# Designing a minibinder for a heme-binding protein

The target is a heme-binding protein from Eubacteriales.

Target sequence: MIRRISHAQFIALCQYVTQEVEKDGGKPVVLAIADEAGDIVYMSHMDNTPPRSGKIASGKAFTAAKMERTTTALLQFCQDSGTTLDAFVIPGMTTMPGGTPIVSKDGEPMGAVGVSGRSAQEDQAMADKCAAFLATL

Starting binder sequence: SSKEEEIKKQKEELKELLQKLYKESPEKLKESLLVLEDEDGTIFFLKPIEQRKNGSIMYIYAVIVVKDGKIVAELRVYAVIKDGKLYILITRS

Co-folded model of the target and the binder:
């Protein structure tokens, strides 16, 4: 059975992210949710996000689900080891920061979240906040 | 979950075994079947499925984890050699 967050959990996440964007006053974001297999199962485009942000967020979520770590951590591994993404032989991956695995409050892997629309560090921080929020549900 | 904690433990044990192998007998990373055993009797069967595509030397292994005569996990190892150091990333298959 392939695990993923529920629709209700995704709706709660969208409300949480809307509140966080309102609090910090920064740019709107796109959320992508991958299931445990890396397939994209939910997307949320906040108003006024660029059209390309959807594909970018999707690649981050896919990557974090498949590699079982943040895209920032995968970027660090590639830099440290001197390798590139094509060596992993998995098409569609990205090391662009902003992807974070989702783990349930019971410790079960649930796929990943990808965030796009801000700087790399801001996208990663938001993806981490999203995963942390989902872990409370 | 205790199952997810056991998989995490198995990944860490496998990393340690590969680091020891690299230090003692690095040529064995090229074998068509690599068999490693930890202190608890868990056996890791590593079969190479791909070798380095660009730049650094990377070995990709399909891994079957056996404990008490039963397959308990299937993993994938990405092992990269750079400047005499072994970098290891392990995921579930």
């Amino acid at each position: 059975m392939i695990r993923r967050i529920s629709h209700a959990q995704f709706i709660a996440l969208c409300q949480y992210v809307t509140q966080e964007v309102e609090k910090d006053g920064g740019k709107p974001v796109v959320l992508a949710i991958a299931d445990e297999a890396g397939d994209i199962v939910y997307m949320s485009h906040m108003d006024n996000t660029p059209p390309r942000s959807g594909k970018i967020a999707s690649g981050k979520a896919f990557t974090a689900a498949k590699m079982e770590r943040t895209t920032t951590a995968l970027l660090q591994f590639c830099q440290d080891s001197g390798t590139t993404l094509d060596a992993f032989v998995i098409p569609g991956m990205t090391t662009m920061p902003g992807g974070t695995p989702i783990v349930s409050k019971d410790g079960e892997p649930m796929g990943a979240v990808g965030v796009s629309g801000r700087s790399a560090q801001e996208d990663q921080a938001m993806a981490d906040k999203c995963a942390a929020f989902l872990a409370t549900l | 979950s205790s199952k997810e904690e056991e998989i995490k433990k198995q990944k860490e044990e496998l990393k340690e075994l590969l680091q020891k192998l690299y230090k003692e007998s690095p040529e064995k990373l090229k074998e068509s079947l690599l068999v490693l055993e930890d202190e608890d009797g868990t056996i890791f069967f590593l079969k190479p499925i791909e070798q380095r595509k660009n730049g650094s030397i990377m070995y990709i292994y399909a891994v079957i984890v056996v404990k008490d005569g039963k397959i308990v996990a299937e993993l994938r190892v990405y092992a990269v050699i750079k400047d005499g150091k072994l970098y290891i990333l392990i995921t579930r298959s």

All structures and outcomes here are model predictions, not experimental results.

## Candidate 1

Q: The starting design is the first parent sequence, the running best. Its Lys82 rests on target Ser81 and Gly82, Leu89 on Met67, Arg69 and Phe77, and Arg92 touches Pro109 and salt-bridges to Glu68. Could Lys82Ser + Leu89Met + Arg92Gln weaken the interaction?

A: Yes, it likely weakens it. Ser82 hydrogen-bonds to the target's Ser81 backbone and Met89 also reaches Leu74 and Phe88, but Gln92 gives up the salt bridge and Pro109. Those losses may outweigh the gains, though no mutation is isolated.

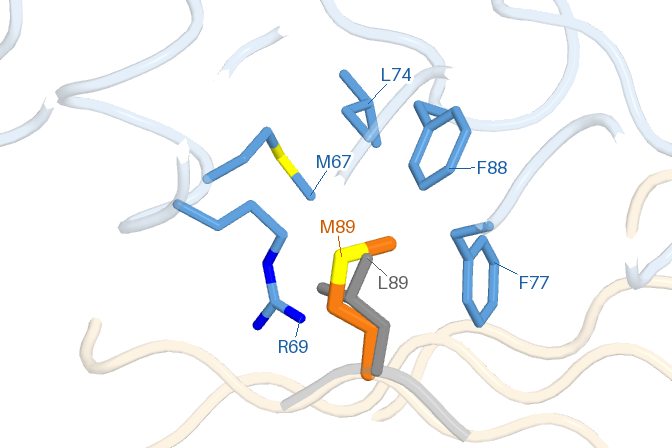
Leu89Met beside target Met67, Arg69, Leu74, Phe77 and Phe88, with the old side chain gray, the new one orange and target residues blue. Only one of the repeated predictions is pictured each time, with dashes for its possible hydrogen bonds; the text follows the consensus of the predictions, so the two can differ.

## Candidate 2

Q: Binder Lys53 grazes target Asp86 and Ala87, Ile88 brushes Phe77, and Leu89 lies against Met67, Arg69 and Phe77. Is Lys53Ala + Ile88Leu + Leu89Arg likely to gain or lose affinity?

A: Likely to lose a great deal. No reliable complex is predicted. One plausible cause is that Arg89 brings positive charge into a largely nonpolar patch beside target Arg69.

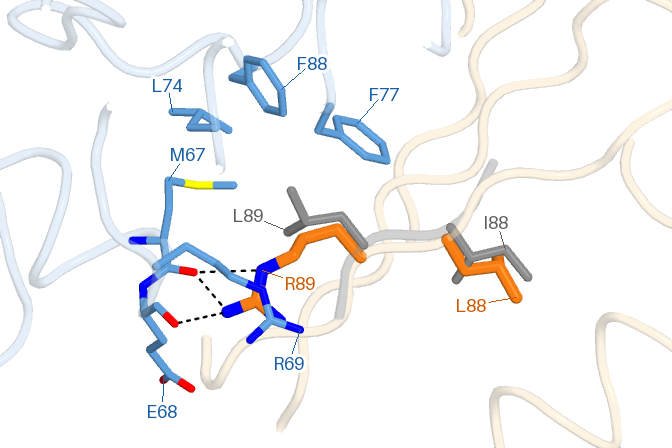
Leu89Arg and Ile88Leu with target Met67, Glu68, Arg69, Leu74, Phe77 and Phe88.

## Candidate 3

Q: Binder Lys53 only skims target Asp86 and Ala87. Does Lys53Asn leave binding intact?

A: Yes, predicted binding is essentially untouched. Asn53 makes no lasting target contact, suggesting that the lysine contributes little.

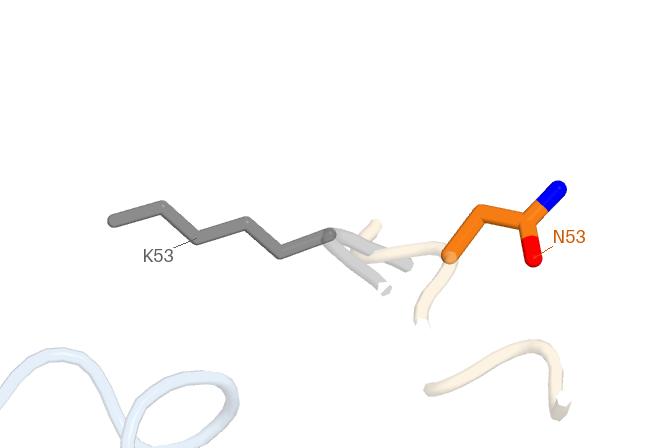
Lys53Asn, with the old binder laid onto the new pose and no target residue near enough to draw.

## Candidate 4

Q: Binder Thr91, on strand 5, sits against target Met67 and Glu68. Is binding gained or reduced with Thr91Pro?

A: Reduced, the model predicts. Pro91 touches only Met67, and neighboring binder Ile90 loses its backbone hydrogen bond to target Arg69. Proline's constrained backbone probably disturbs the strand's fit.

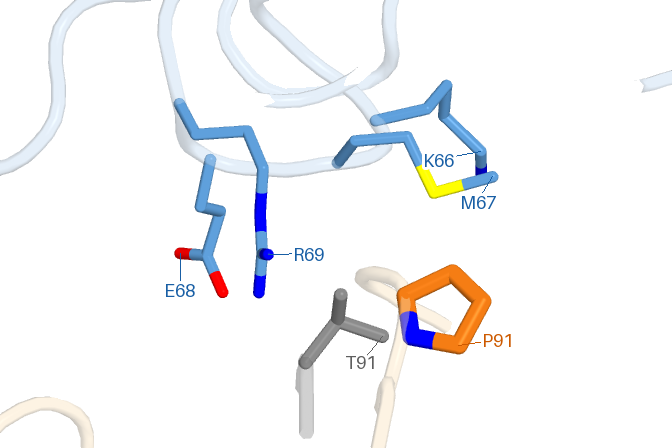
Thr91Pro with target Lys66, Met67, Glu68 and Arg69.

## Candidate 5

Q: Asn54, in a binder loop, lightly touches target Thr84. Could Asn54Tyr weaken the interaction?

A: Unlikely; it should stay similar. Tyr54 settles against target Asp86 and Ala87, while binder Lys15 comes near the like-charged Arg69. The added contact may be too peripheral to matter.

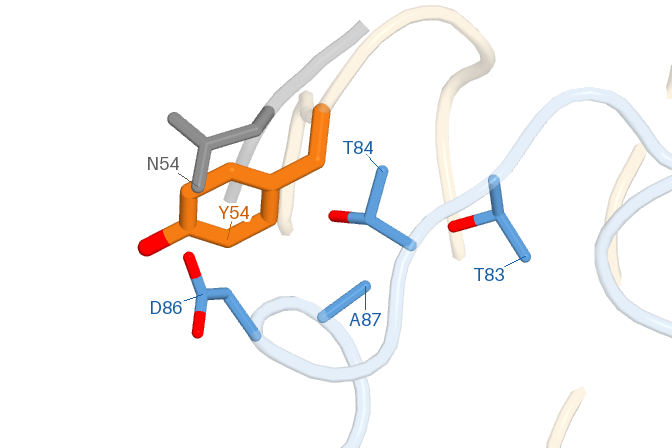
Asn54Tyr with target Thr83, Thr84, Asp86 and Ala87.

## Candidate 6

Q: The parent sequence still has Lys53, just within reach of target Asp86 and Ala87. Assess whether Lys53Ala is likely to gain or lose affinity.

A: Likely neither; affinity probably holds. Ala53 has no stable target contact. Since this mutation is tolerated alone, the loss in candidate 2 more likely comes from position 88 or 89.

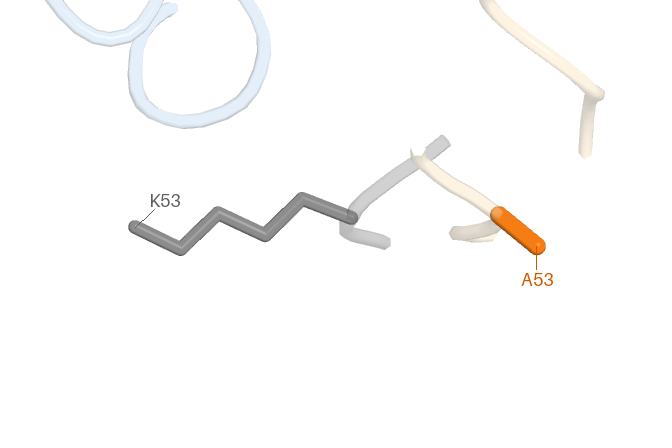
Lys53Ala, with the old binder overlaid on the new pose and no target residue within drawing range.

## Candidate 7

Q: Binder Glu4 salt-bridges to target Arg3 and lies against Glu108 and Pro109. Asn54 brushes Thr84, and Leu89 contacts Met67, Arg69 and Phe77. Does Glu4Arg + Asn54Ser + Leu89Met leave binding intact?

A: No, it impairs predicted binding. Arg4 loses the salt bridge and shifts to target Val103 and Gly107. Ser54 hydrogen-bonds to Thr84 and Asp86, and Met89 again adds Leu74 and Phe88. Charge reversal near Arg3 is a reasonable suspect, but the methionine could also contribute.

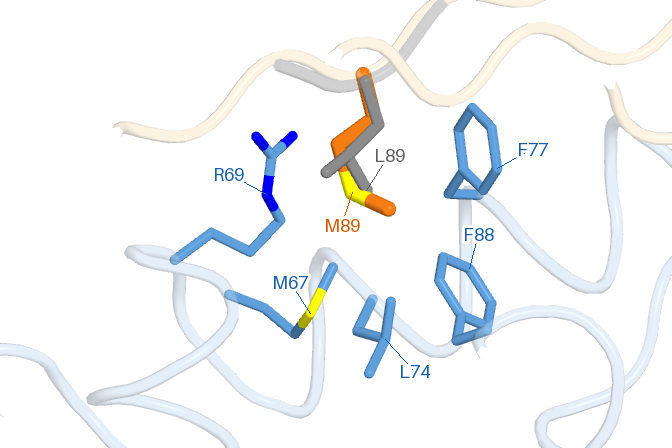
Leu89Met among target Met67, Arg69, Leu74, Phe77 and Phe88.

## Candidate 8

Q: Binder Ser1 hydrogen-bonds to target Glu108 and, backbone to backbone, to Asp106. Is binding gained or reduced with Ser1Asn?

A: Neither; the prediction is about the same. Asn1 keeps only the bond to Glu108. Binder Arg92 loses its salt bridge to Glu68, while Glu4 escapes the nearby negative charge of Glu108. These changes may offset each other, or each may count for little.

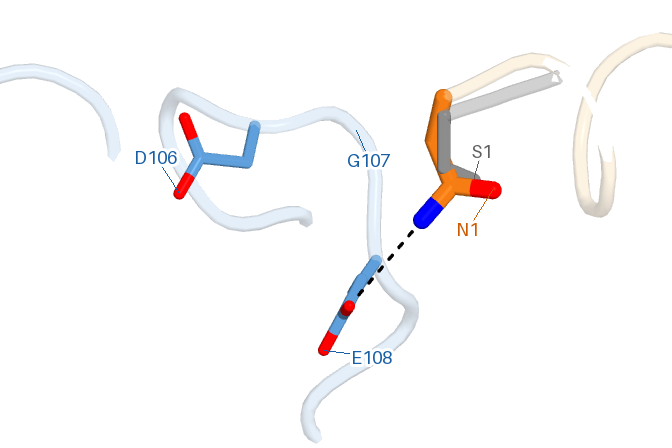
Ser1Asn with target Asp106, Gly107 and Glu108.

## Candidate 9

Q: Binder Ser1 bonds to target Asp106 and Glu108, and Ile60 touches Phe88. Tyr87 lies along Phe77, Asp80 and Ser81, hydrogen-bonding to the Asp80 backbone. Could Ser1Lys + Ile60Tyr + Tyr87Gln weaken the interaction?

A: Yes, it likely weakens it greatly. Neither Lys1 nor Tyr60 keeps a steady hold on the target. Gln87 retains the hydrogen bond but loses Phe77. Leaving both target phenylalanines less covered may explain much of the drop.

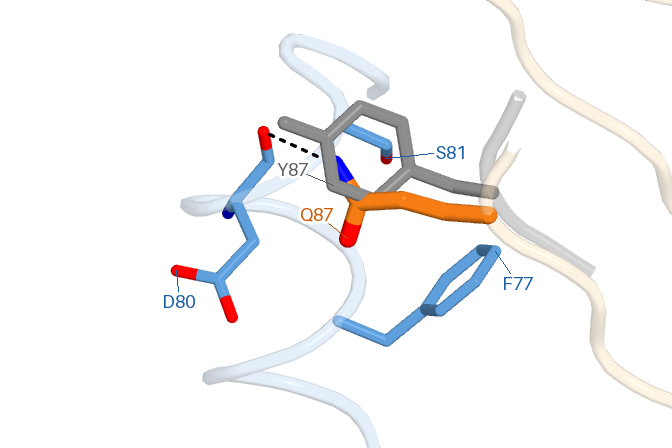
Tyr87Gln with target Phe77, Asp80 and Ser81.

## Candidate 10

Q: Binder Met58 contacts target Thr83, Ala87 and Phe88; Tyr78 contacts Met67 and Phe88; and Leu89 contacts Met67, Arg69 and Phe77. Is Met58Phe + Tyr78Val + Leu89Met likely to gain or lose affinity?

A: Likely to lose it, by a wide margin. Phe58 misses target Phe88, and the shorter Val78 no longer reaches Met67. Binder Ser1 and Ser56 also lose hydrogen bonds. Met89 extends to Leu74 and Phe88 but apparently cannot make up for the disturbed packing.

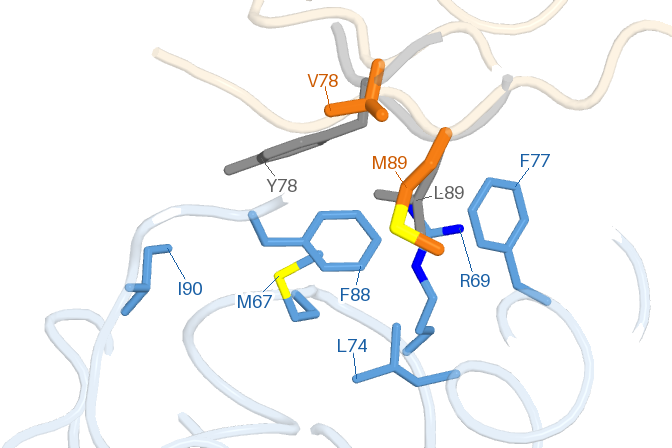
Leu89Met and Tyr78Val with target Met67, Arg69, Leu74, Phe77, Phe88 and Ile90.

## Candidate 11

Q: Binder Thr91 nestles against target Met67 and Glu68. Does Thr91Glu leave binding intact?

A: No, it severely impairs predicted binding. Glu91 only grazes target Lys66, Met67 and Ile90. Binder Met58 also loses contact with Phe88, and Tyr78 with Met67. A long, charged side chain near Glu68 probably unsettles the surrounding interface. Like proline, it fails to reproduce threonine's fit.

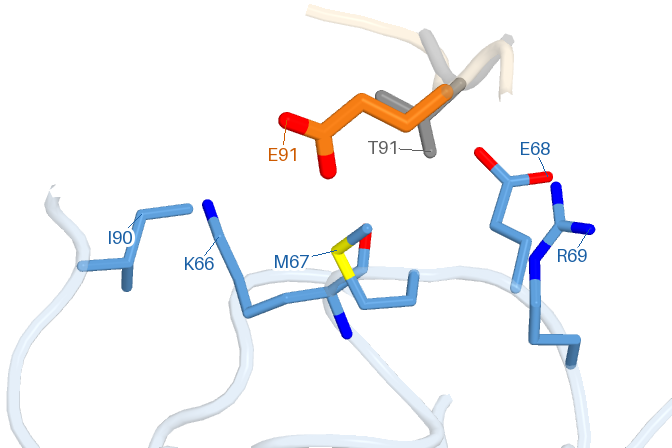
Thr91Glu with target Lys66, Met67, Glu68, Arg69 and Ile90.

## Candidate 12

Q: Binder Glu50, on strand 2, makes only glancing contact with target Val89. Is binding gained or reduced with Glu50His?

A: Gained, according to the prediction, and this candidate becomes the parent sequence. His50 packs against Val89, and binder Arg52 gains a salt bridge to target Asp86. A mostly neutral ring probably suits the nonpolar valine better than a carboxylate does.

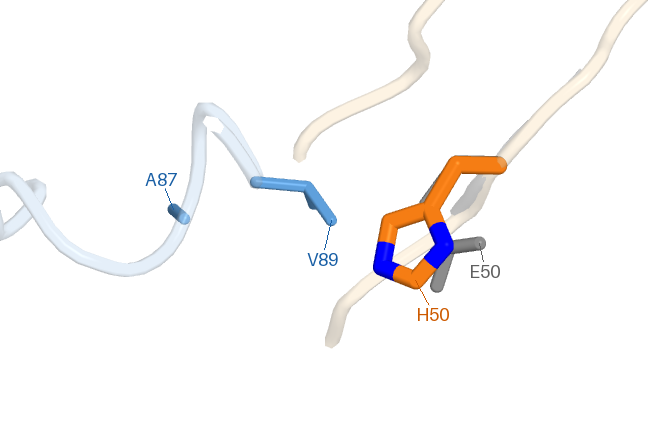
Glu50His with target Ala87 and Val89.

## Candidate 13

Q: In the parent sequence, now carrying His50, Pro48 has no consistent target contact. Could Pro48Leu weaken the interaction?

A: Unlikely; it should stay similar. Leu48 does not engage the target either, so this position probably lies outside the interface. Pro48 stays.

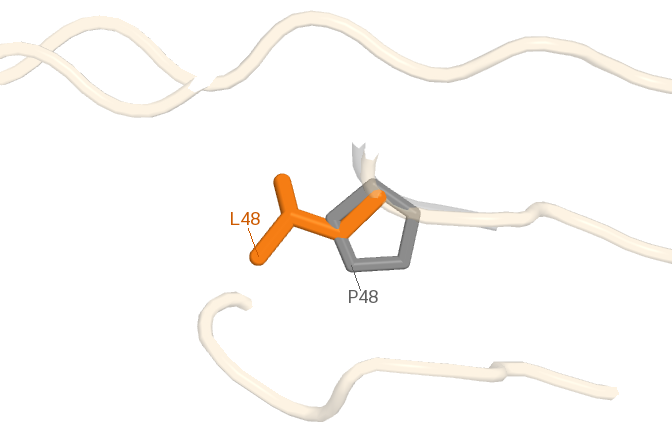
Pro48Leu, with no target residue close enough to draw.

## Candidate 14

Q: Binder Glu4 salt-bridges to target Arg3 and touches Glu108 and Pro109. Arg52 salt-bridges to Asp86 and rests on Ala87, while Tyr78 meets Met67 and Phe88. Assess whether Glu4Asp + Arg52His + Tyr78Phe is likely to gain or lose affinity.

A: Likely to gain affinity, and all three mutations enter the parent sequence. Asp4 keeps Arg3 and Pro109, though it sits near the like-charged Glu108. His52 hydrogen-bonds to Asp86 and still rests on Ala87. Phe78 keeps its partners and adds target Ile90, while binder Ser1 loses its bond to Asp106. Removing the tyrosine hydroxyl may suit this nonpolar patch, but the credit cannot be divided among the mutations.

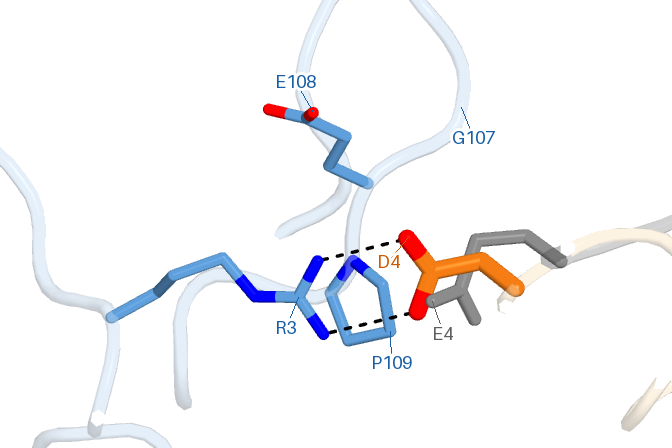
Glu4Asp with target Arg3, Gly107, Glu108 and Pro109.

## Candidate 15

Q: Binder His50 lies on target Val89, and Val80 on Phe77, Ser81 and Thr83. Leu89 now touches Met67, Arg69, Phe77 and Phe88. Does His50Asn + Val80His + Leu89Tyr leave binding intact?

A: No, predicted binding is badly impaired, and the model cannot place the binder with confidence. Larger, more polar side chains at 80 and 89 may crowd target Phe77, while Asn50 removes the ring that lies on Val89.

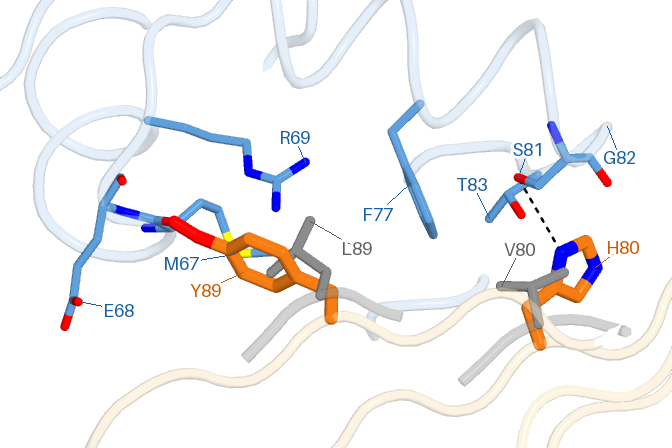
Leu89Tyr and Val80His with target Met67, Glu68, Arg69, Phe77, Ser81, Gly82 and Thr83.

## Candidate 16

Q: Binder Ser56 hydrogen-bonds to the backbone of target Gly82. Phe78 contacts Met67, Phe88 and Ile90, and Thr91 contacts Met67 and Glu68. Is binding gained or reduced with Ser56Tyr + Phe78Ile + Thr91Glu?

A: Sharply reduced in the prediction, with no dependable binding arrangement. Thr91Glu causes a large predicted loss alone in candidate 11 and may be enough here, so little can be concluded about the other mutations.

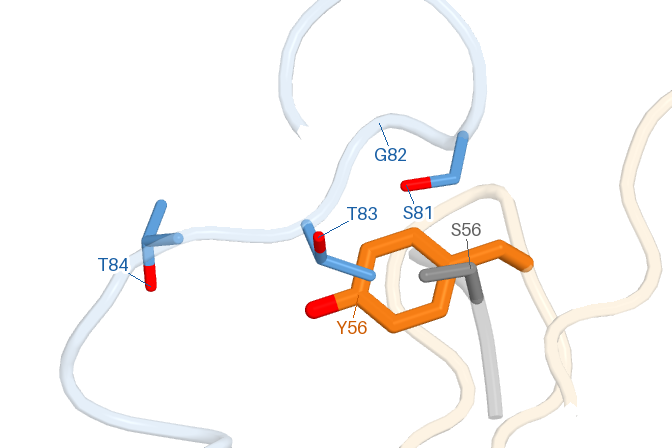
Ser56Tyr with target Ser81, Gly82, Thr83 and Thr84.

## Candidate 17

Q: Binder His52 engages target Asp86 and Ala87, Lys82 rests on Ser81 and Gly82, and Leu89 sits among Met67, Arg69, Phe77 and Phe88. Could His52Gly + Lys82Gln + Leu89Asp weaken the interaction?

A: Yes, it likely weakens it drastically, and no trustworthy complex emerges. Asp89 would put a charge in a mostly hydrophobic site, and Gly52 has no side chain to offer Asp86. Either could contribute, as could Gln82.

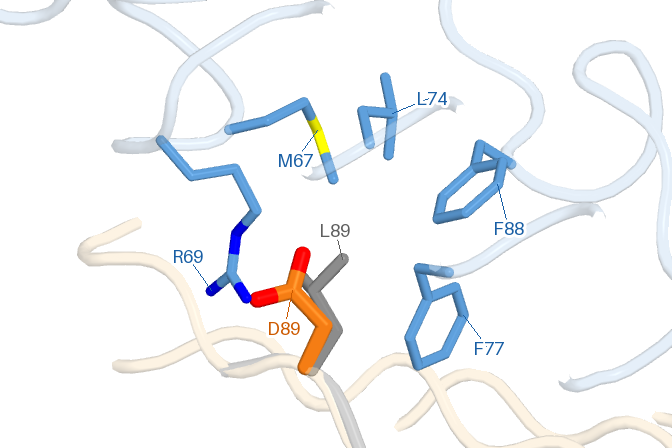
Leu89Asp, with the variant laid onto the earlier design's pose, beside target Met67, Arg69, Leu74, Phe77 and Phe88.

## The final design

Candidate 14 is the best overall, carrying Glu4Asp + Glu50His + Arg52His + Tyr78Phe. Its interface is modelled with confidence, and it is predicted to bind far better than the starting design.

Final binder sequence: SSKDEEIKKQKEELKELLQKLYKESPEKLKESLLVLEDEDGTIFFLKPIHQHKNGSIMYIYAVIVVKDGKIVAELRVFAVIKDGKLYILITRS

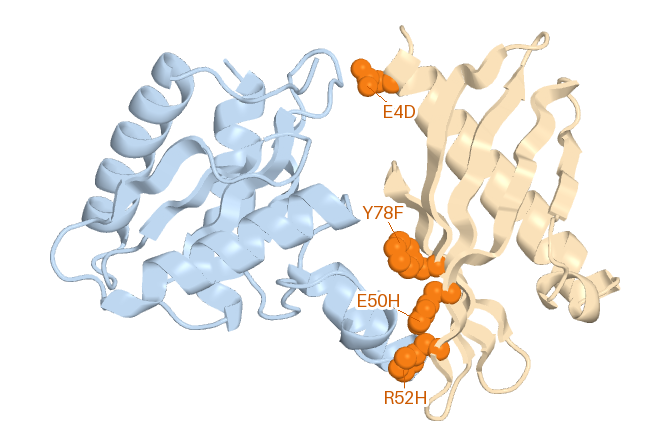
The whole final complex, with the target pale blue, the binder pale orange and side chains that differ from the start as orange spheres.

## What this target wants from a binder

The predictions favor nonpolar coverage of target Met67, Phe77 and Phe88, supplied by binder Met58, Ile60, Phe78, Val80, Tyr87 and Leu89. They favor keeping an aromatic ring at 78 and leucine at 89. Every candidate that replaces this leucine fares worse, even when methionine reaches more of the target, although all carry other mutations too.

Beside this core, the predictions favor the small, neutral Thr91 and an undisturbed strand 5, whose backbone hydrogen-bonds to target Glu68 and Arg69. At the edges, they favor His50 against target Val89, a polar partner for Asp86 at binder position 52, and an acidic residue at position 4 facing Arg3. In the final model, binder Lys11 and Arg92 also form salt bridges with target Glu68 and Glu36, respectively.

Binder positions 1, 48, 53 and 54 tolerate the single mutations tried, with no predicted gain. The clearest things to avoid are proline and glutamate at 91. Combined mutations also argue, less directly, against charge at 89, bulky polar residues at 80 or 89, a positive charge at 4, and any change that uncovers the target's Phe77 or Phe88.